Client: What is the target, and where does the binder sit?

Consultant: It is a gamma-glutamylcyclotransferase AIG2-like domain-containing protein from Sphingomonadales. The binder, a nanobody, is modelled against a patch of helices, strands and loops that mixes aromatic and polar side chains. None of these binders has been made or assayed; structures and outcomes alike are computed.

Client: Here is the target: MKLFFYGVLMEHLAGRDVCDMLVGIGPGLPAWACGTLYAVPDPQGWYPALLPGTGRVQGMLHDAETVDLAALDHFEGVNTHDPLTGDYRRAEIEAKTAVGARLRVQAYLWNHAVGKNLIRLPAGDFSSWLKQMRRRPFGDV

And the starting nanobody: EVQLVESGGGLVQTGDSLRLSCAASGSTYPFSAMAWFRQAPGKQRELVARVGLRNYTVYADFAKVRFTISRDTAKQTVYLQMSSLRPEDTAVYYCAVNLFNTWYWGQGTQVTVSS

Predicted structure:
Amino acid sequence: MKLFFYGVLMEHLAGRDVCDMLVGIGPGLPAWACGTLYAVPDPQGWYPALLPGTGRVQGMLHDAETVDLAALDHFEGVNTHDPLTGDYRRAEIEAKTAVGARLRVQAYLWNHAVGKNLIRLPAGDFSSWLKQMRRRPFGDV
Amino acid sequence: EVQLVESGGGLVQTGDSLRLSCAASGSTYPFSAMAWFRQAPGKQRELVARVGLRNYTVYADFAKVRFTISRDTAKQTVYLQMSSLRPEDTAVYYCAVNLFNTWYWGQGTQVTVSS
């Protein structure tokens, strides 16, 4: 199965704890998905929230055949008994590669309402936004 | 084995503040959520507040204005700051933590708010 990462799970943003959970993951392939991206503020750094939508969201696709999916779901606060009550849910979405291939992949989608404190990222690129705004990702300590 | 130790409960007057603390041990993984629930006599246990690994917080409606949850991940400790307490806040308050979709519960601490 393939995972689509768009935030702090991406290889260049991941902290040590996340890297340990990603042992066995395949190399990243640039891709994008339809959705609306927000940044969530925290004193320990920023993290993204992906919601369904018509915007373009940049990310990376990885083969995840040997990844510890239970550990990733735990890190993302997924509630497997009731997926809509965790902080995120893992759901199937469509992603497109640079060469136009359409793939059905798994991604972590935000489960909370968009409050006034979330910042919409209209360019759909969390990494670039962090750099442009000189902000740190959550877990960069 | 996961163990939870609550503290900070007691008897207070209407309008007072209390801070509850809960120290968790027995896991090498961080808990995906830490939470406070409460149970008044004759009522079902209800969520007061929950905080996730990235500090996102969820509050019950009655708690949104008056209560604040926070966690210290290094200490594996969760706090509930309760302000402007009312007699209807009288309950046993339970600490709870989630590890791989399993909730672990403390023994509870009594909070009693007098008129």
């Amino acid at each position: 199965m393939k995972l689509f990462f768009y935030g702090v799970l991406m290889e260049h943003l991941a902290g040590r704890d996340v890297c340990d959970m990603l042992v066995g993951i395949g190399p990243g392939l640039p891709a994008w998905a339809c959705g609306t991206l927000y940044a969530v503020p925290d004193p320990q750094g920023w993290y993204p929230a992906l919601l369904p939508g018509t915007g373009r969201v940049q990310g990376m696709l990885h083969d995840a055949e040997t990844v510890d999916l239970a550990a990733l779901d735990h890190f993302e606060g997924v509630n497997t008994h009731d997926p809509l009550t965790g902080d995120y849910r893992r759901a199937e979405i469509e992603a497109k590669t640079a060469v136009g291939a359409r793939l059905r992949v798994q991604a972590y989608l935000w489960n909370h309402a968009v409050g006034k404190n979330l910042i919409r990222l209209p360019a759909g690129d969390f990494s670039s936004w962090l750099k442009q705004m000189r902000r740190r990702p959550f877990g960069d300590v | 084995e996961v163990q939870l130790v609550e503290s900070g409960g007691g008897l207070v007057q209407t309008g007072d503040s209390l801070r509850l603390s809960c120290a968790a041990s027995g896991s090498t993984y961080p808990f995906s959520a830490m939470a406070w629930f409460r149970q008044a006599p004759g009522k079902q246990r209800e969520l007061v507040a929950r905080v996730g690994l990235r500090n996102y917080t969820v509050y019950a409606d009655f708690a949104k204005v008056r209560f604040t949850i926070s966690r210290d991940t290094a200490k594996q400790t969760v706090y509930l700051q309760m302000s402007s307490l009312r007699p209807e806040d009288t309950a046993v308050y339970y600490c709870a933590v989630n590890l791989f979709n399993t909730w672990y519960w403390g023994q509870g601490t009594q909070v009693t708010v007098s008129s």

Numbering is sequential along each chain, with no antibody scheme, and the parent is always the best design so far. What happens with leucine in place of both Arg54 and Asn101 in the binder?

Consultant: Arg54, in CDR2, forms a salt bridge with target Glu76 and lies against Tyr47, Phe75 and Phe138. Asn101, in CDR3, hydrogen-bonds to target Thr80 and touches His81. Predicted affinity falls sharply. The pose shifts, and although Leu54 still meets aromatic rings and Leu101 touches Thr80, neither side chain can make the polar bonds, which probably explains the loss.

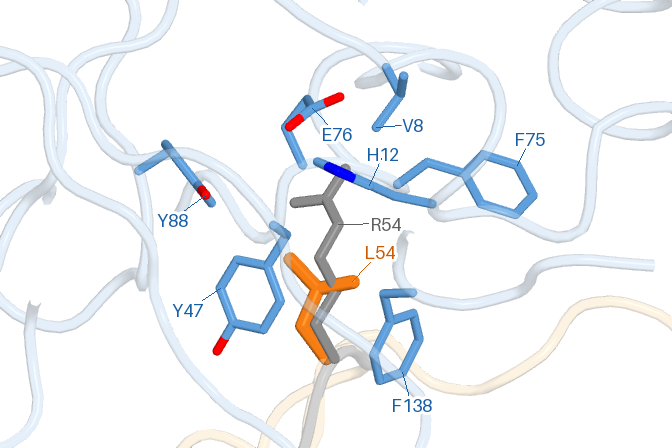
Leucine (orange) in place of Arg54 (gray), with target residues including Tyr47, Phe75 and Glu76 in blue. Each close-up shows one of several predicted models, with close polar atoms joined by dashes; the description keeps to bonds found in a majority of the models.

Client: What about tyrosine in place of Phe100 and glycine in place of Asn101?

Consultant: Phe100 rests on target His74 and bonds to it through the backbone, while Asn101 holds Thr80. This mutant is predicted to bind more weakly. Tyr100 keeps those contacts and adds target Ala70, but Gly101 hardly reaches the Thr80 loop, making glycine the likelier cause.

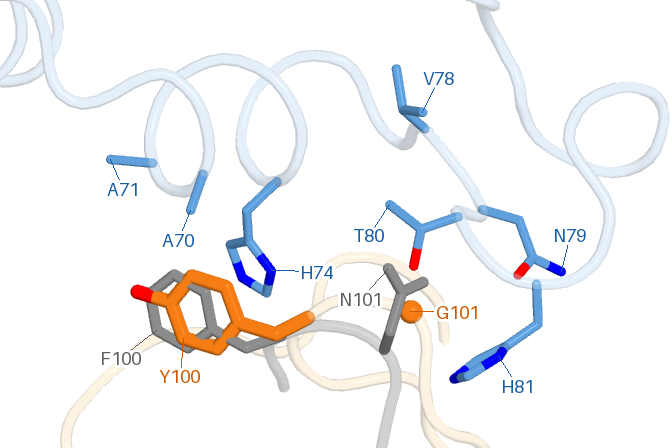
Tyrosine in place of Phe100 and glycine in place of Asn101, near target Ala70, His74 and Thr80.

Client: And lysine in place of Asn55, serine in place of Val58 and threonine in place of Asn101?

Consultant: Asn55 hydrogen-bonds to target Asp42, Val58 grazes His112, and Asn101 bonds to Thr80. The combination is expected to hurt badly. No reliable pose emerges, so blaming the loss of the asparagines' bonds is only a guess.

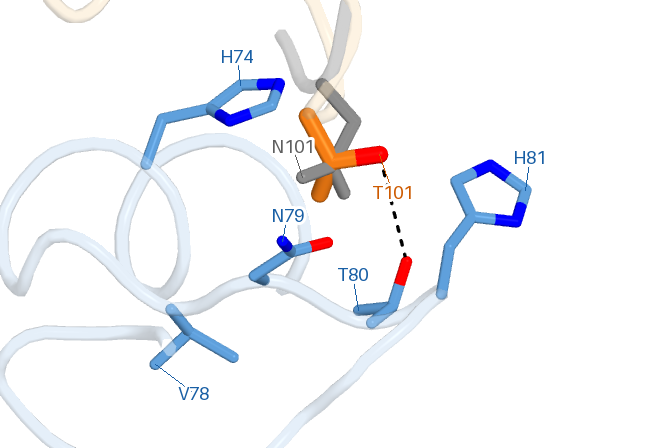
Threonine in place of Asn101, beside target Asn79, Thr80 and His81.

Client: How about tyrosine in place of Arg50 and glycine in place of Arg54?

Consultant: Arg50, in CDR2, bonds to the backbone of target Thr85, and Arg54 pairs with Glu76. This is a far poorer predicted binder, with no dependable placement. Removing both positive charges near an acidic surface may be responsible.

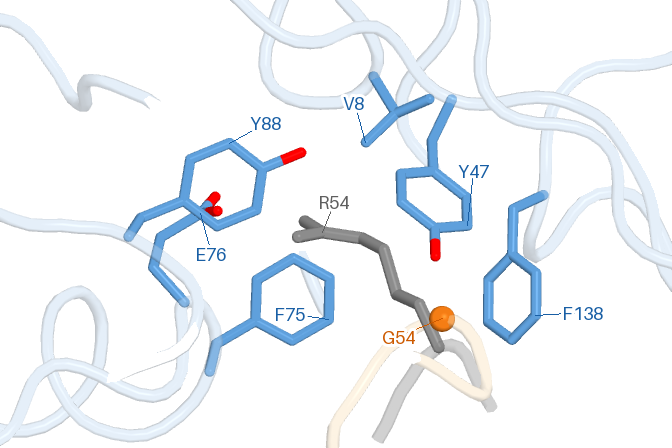
Glycine in place of Arg54, overlaid on the parent's pose near target Tyr47, Glu76 and Phe138.

Client: What of isoleucine in place of Leu53 and lysine in place of Arg54?

Consultant: Leu53 leans on target Phe75, and Arg54 reaches Glu76 among the aromatic rings. The mutant is predicted to bind more tightly and becomes the parent. Ile53 keeps Phe75, while Lys54 keeps the salt bridge and adds target Tyr88. Binder Asn101 trades one bond to target Thr80 for one to the Val78 backbone. Lysine may fit this pocket better, but either substitution could contribute.

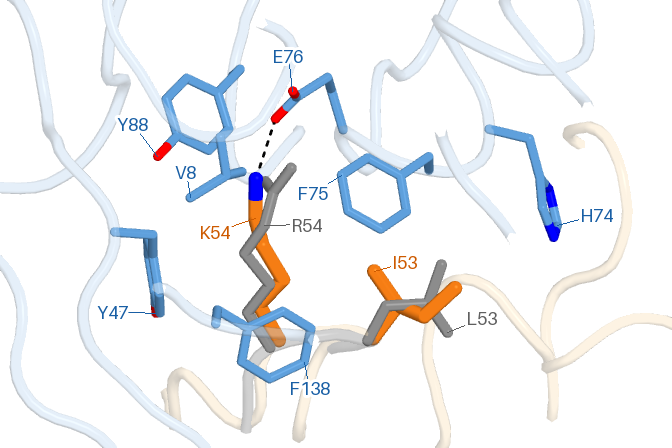
Isoleucine in place of Leu53 and lysine in place of Arg54, with target Phe75, Glu76 and Tyr88.

Client: And isoleucine in place of Val58, with tyrosine in place of Leu99?

Consultant: Val58 only brushes target His112, as Leu99 in CDR3 does His74. The pair is predicted to be neutral, so the parent stays. Tyr99 settles against His74 and Ile58 remains peripheral. Gains may be offset by losses elsewhere, including binder Lys54's contact with target Tyr88.

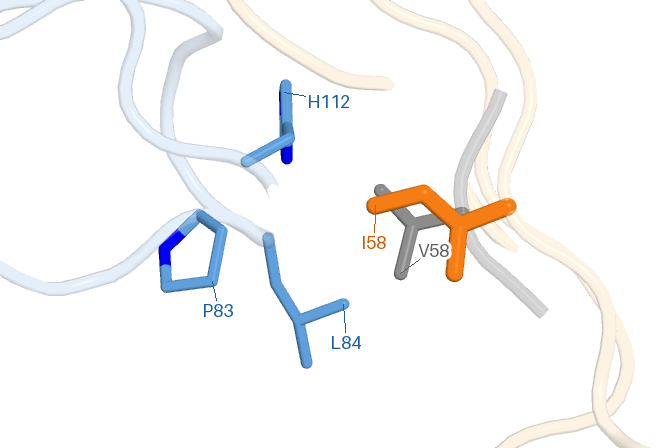
Isoleucine in place of Val58, near target Pro83, Leu84 and His112.

Client: What about valine in place of Ile53, aspartate in place of Tyr56 and threonine in place of Asn101?

Consultant: Ile53 touches target Phe75, Tyr56 in CDR2 lies on Trp110 and His112, and Asn101 bonds to the Val78 and Thr80 backbone. Predicted affinity falls steeply, and the pose is uncertain. Aspartate would plausibly suit that aromatic patch poorly, though the other substitutions may share the blame.

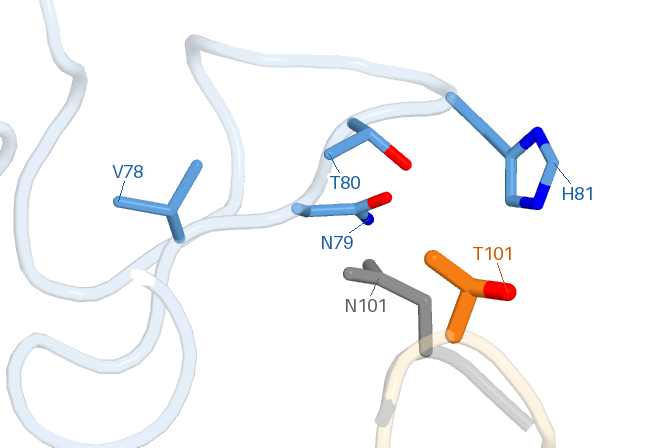
Threonine in place of Asn101, overlaid on the parent's pose beside target Val78 through His81.

Client: Methionine in place of Asn55 and asparagine in place of Phe100?

Consultant: Asn55 bonds to target Asp42, and Phe100 covers Ala70 and His74. These substitutions are predicted to be strongly deleterious. There is no trustworthy structure to explain why, but losing the ring against that helix is one possibility.

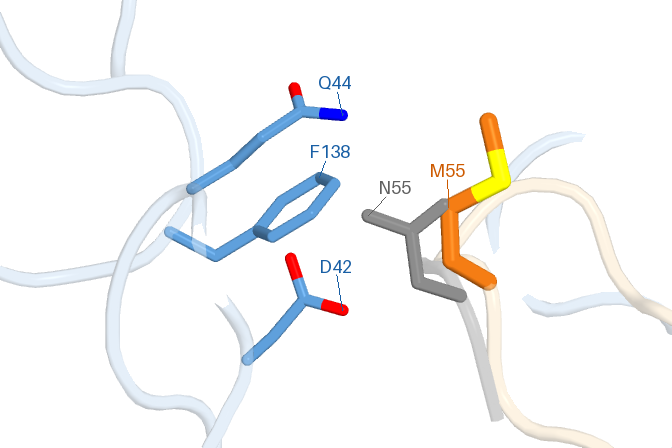
Methionine in place of Asn55, near target Asp42, Gln44 and Phe138.

Client: How about arginine in place of Lys54, glycine in place of Asn55 and phenylalanine in place of Tyr56?

Consultant: These neighbours engage the target's Glu76 pocket, Asp42 and Trp110 patch, respectively. The mutant is predicted to bind far more weakly, with no settled pose. The contacts do not explain so large a drop, since arginine fits the starting design and phenylalanine retains a ring.

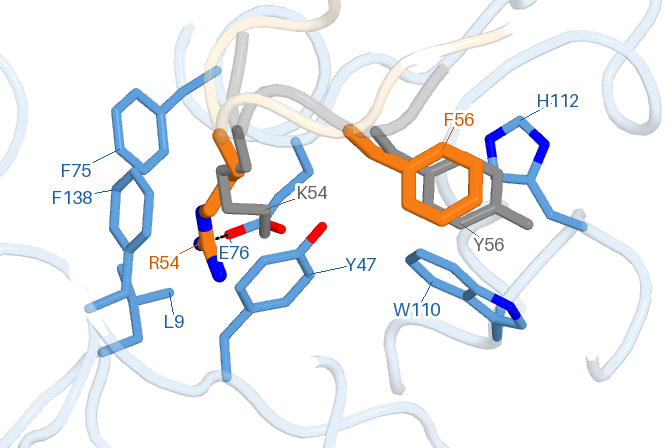
Arginine in place of Lys54 and phenylalanine in place of Tyr56, with target Glu76, Trp110 and His112.

Client: And asparagine in place of Phe31, threonine in place of Tyr56 and methionine in place of Phe100?

Consultant: Phe31, in CDR1, skims target His74, Tyr56 covers Trp110 and His112, and Phe100 meets Ala70 and His74. Together the substitutions are expected to hurt greatly. The binder cannot be placed with confidence, perhaps because so much aromatic surface is gone.

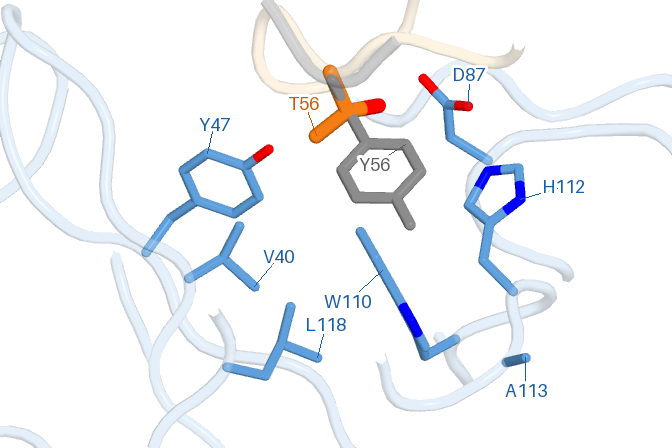
Threonine in place of Tyr56, overlaid on the parent's pose near target Trp110 and His112.

Client: What of tyrosine in place of Phe31 and arginine in place of Tyr56?

Consultant: Phe31 again has little contact with target His74, while Tyr56 sits on Trp110 and His112. This is a much poorer predicted binder, and its pose is unresolved. A flexible, charged arginine may replace the ring badly, though an effect of Tyr31 cannot be excluded.

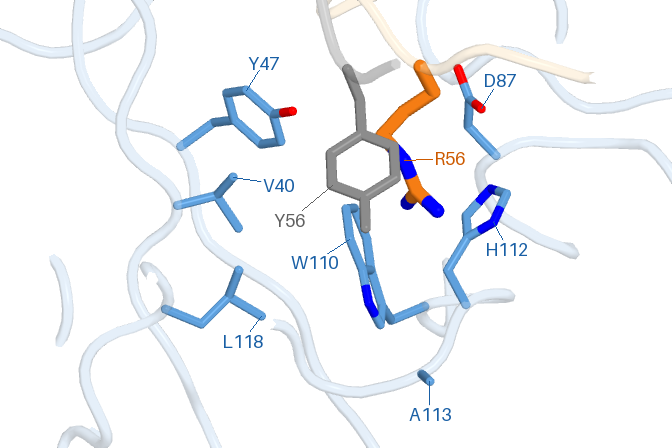
Arginine in place of Tyr56, near target Asp87, Trp110 and His112.

Client: Lysine in place of Pro30 and valine in place of Lys54?

Consultant: Pro30 bonds through its backbone to target His74, and Lys54 pairs with Glu76. Predicted affinity falls. Lys30 preserves the backbone bond. Val54 still touches target Tyr47 and Phe138 but loses Phe75, Tyr88 and the salt bridge, suggesting that the pocket favors length and charge.

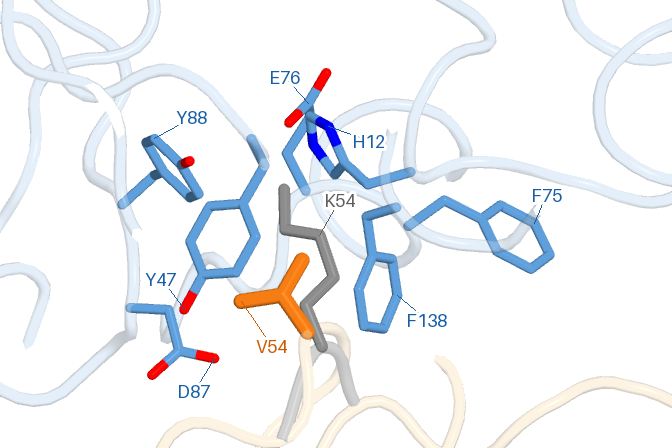
Valine in place of Lys54, among target Tyr47, Glu76 and Phe138.

Client: What about arginine in place of Tyr29 and tryptophan in place of Tyr56?

Consultant: Tyr29, in CDR1, has no consistent contact, and Tyr56 rests on target Trp110 and His112. The pair is predicted to be beneficial and is carried forward. Arg29 reaches target His74, while Trp56 keeps tyrosine's partners and adds target Val40 and Leu118. This wider packing may outweigh the loss of backbone bonds from binder Pro30 and Phe100 to His74, though neither substitution is assessed alone.

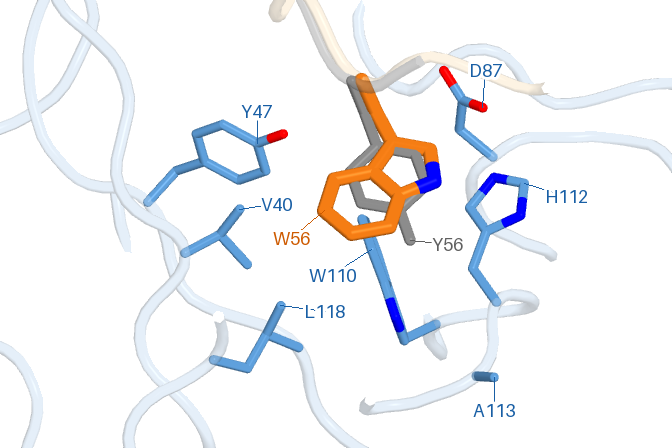
Tryptophan in place of Tyr56, with target Val40, Trp110, His112 and Leu118.

Client: And glycine in place of Asn55, tryptophan in place of Leu99 and tyrosine in place of Phe100?

Consultant: Asn55 bonds to target Asp42, Leu99 grazes His74, and Phe100 lies on Ala70 and His74. Predicted affinity rises, making this the parent. Gly55 gives up the Asp42 bond, but Trp99 presses on His74 and Tyr100 extends to target Ala71. Backbone bonds to His74 return at binder positions 30 and 100, while Arg29 loses its contact. Fuller coverage of the helix probably helps, although the credit cannot be divided.

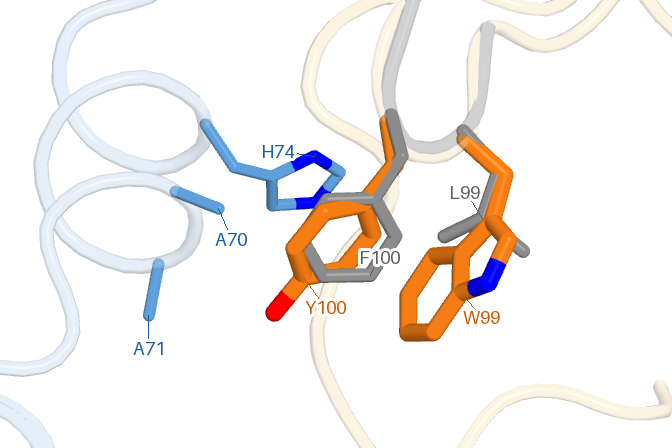
Tryptophan in place of Leu99 and tyrosine in place of Phe100, beside target Ala70, Ala71 and His74.

Client: How about lysine in place of Arg50 and valine in place of Asn101?

Consultant: Arg50 now forms a salt bridge with target Asp87, and Asn101 bonds to the Val78 and Thr80 backbone. The mutant is predicted to bind much more weakly. Lys50 bonds to the target's Thr85 backbone instead, and Val101 merely touches His81. The missing polar interactions are the likely cost.

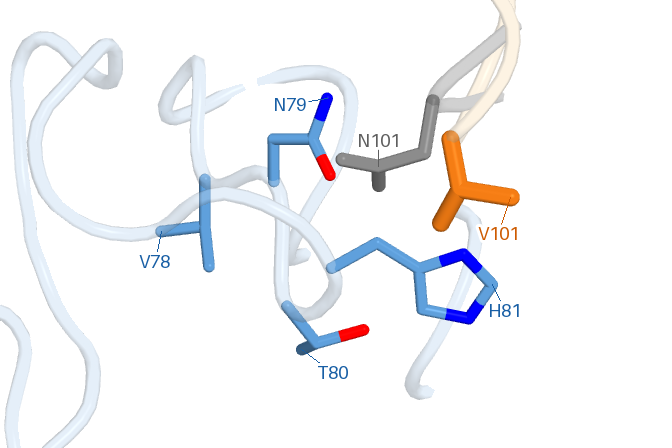
Valine in place of Asn101, beside target Val78 through His81.

Client: And isoleucine in place of Phe31, with leucine in place of both Lys54 and Trp56?

Consultant: Phe31 brushes target His74, Lys54 bonds to Glu76 and Tyr88, and Trp56 spans the Trp110 patch. This set is expected to hurt severely and gives no credible pose. Leucine presumably replaces neither the charge nor the broad ring.

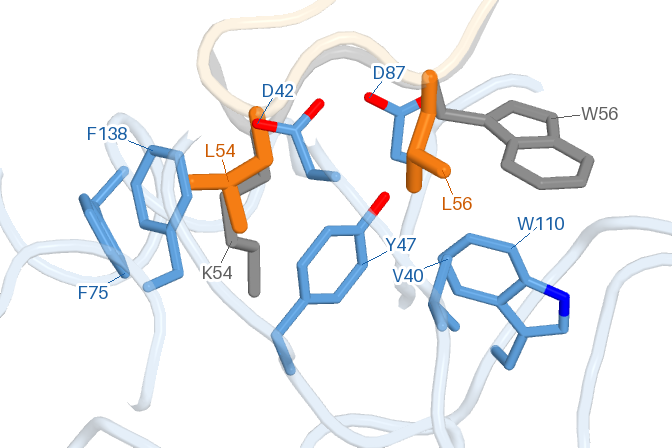
Leucine in place of Lys54 and Trp56, overlaid on the parent's pose near target Tyr47, Phe75 and Trp110.

Client: Which design is best overall?

Consultant: The one carrying Arg29, Ile53, Lys54, Gly55, Trp56, Trp99 and Tyr100. It is a far better predicted binder than the start, with a confidently modelled interface. Its sequence is: EVQLVESGGGLVQTGDSLRLSCAASGSTRPFSAMAWFRQAPGKQRELVARVGIKGWTVYADFAKVRFTISRDTAKQTVYLQMSSLRPEDTAVYYCAVNWYNTWYWGQGTQVTVSS

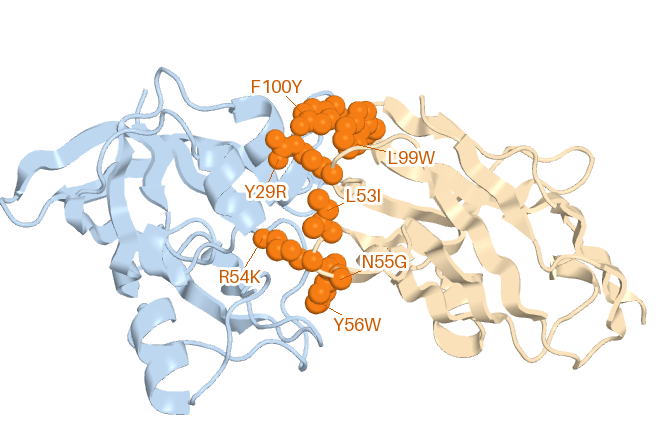
The whole final complex, with the target pale blue, the binder pale orange and side chains that differ from the start as orange spheres.

Client: So what does this target want from a binder?

Consultant: Every mutant combines substitutions, so preferences at single positions are inferred. In CDR2, the predictions favor a long, positive side chain at 54, reaching past aromatic rings to target Glu76. They also favor a hydrophobic residue at 53 against target Phe75, tryptophan at 56 across the Trp110 patch, and arginine at 50 near Asp87. In CDR3, they favor large aromatics at 99 and 100 around target His74, and asparagine at 101, whose amide can bond to the backbone of the Thr80 loop.

Binder position 55 can give up its hydrogen bond in at least one setting. The predictions argue against uncharged aliphatic residues or glycine at 54, against losing the ring at 56 or 100, and against replacing Arg50 or Asn101.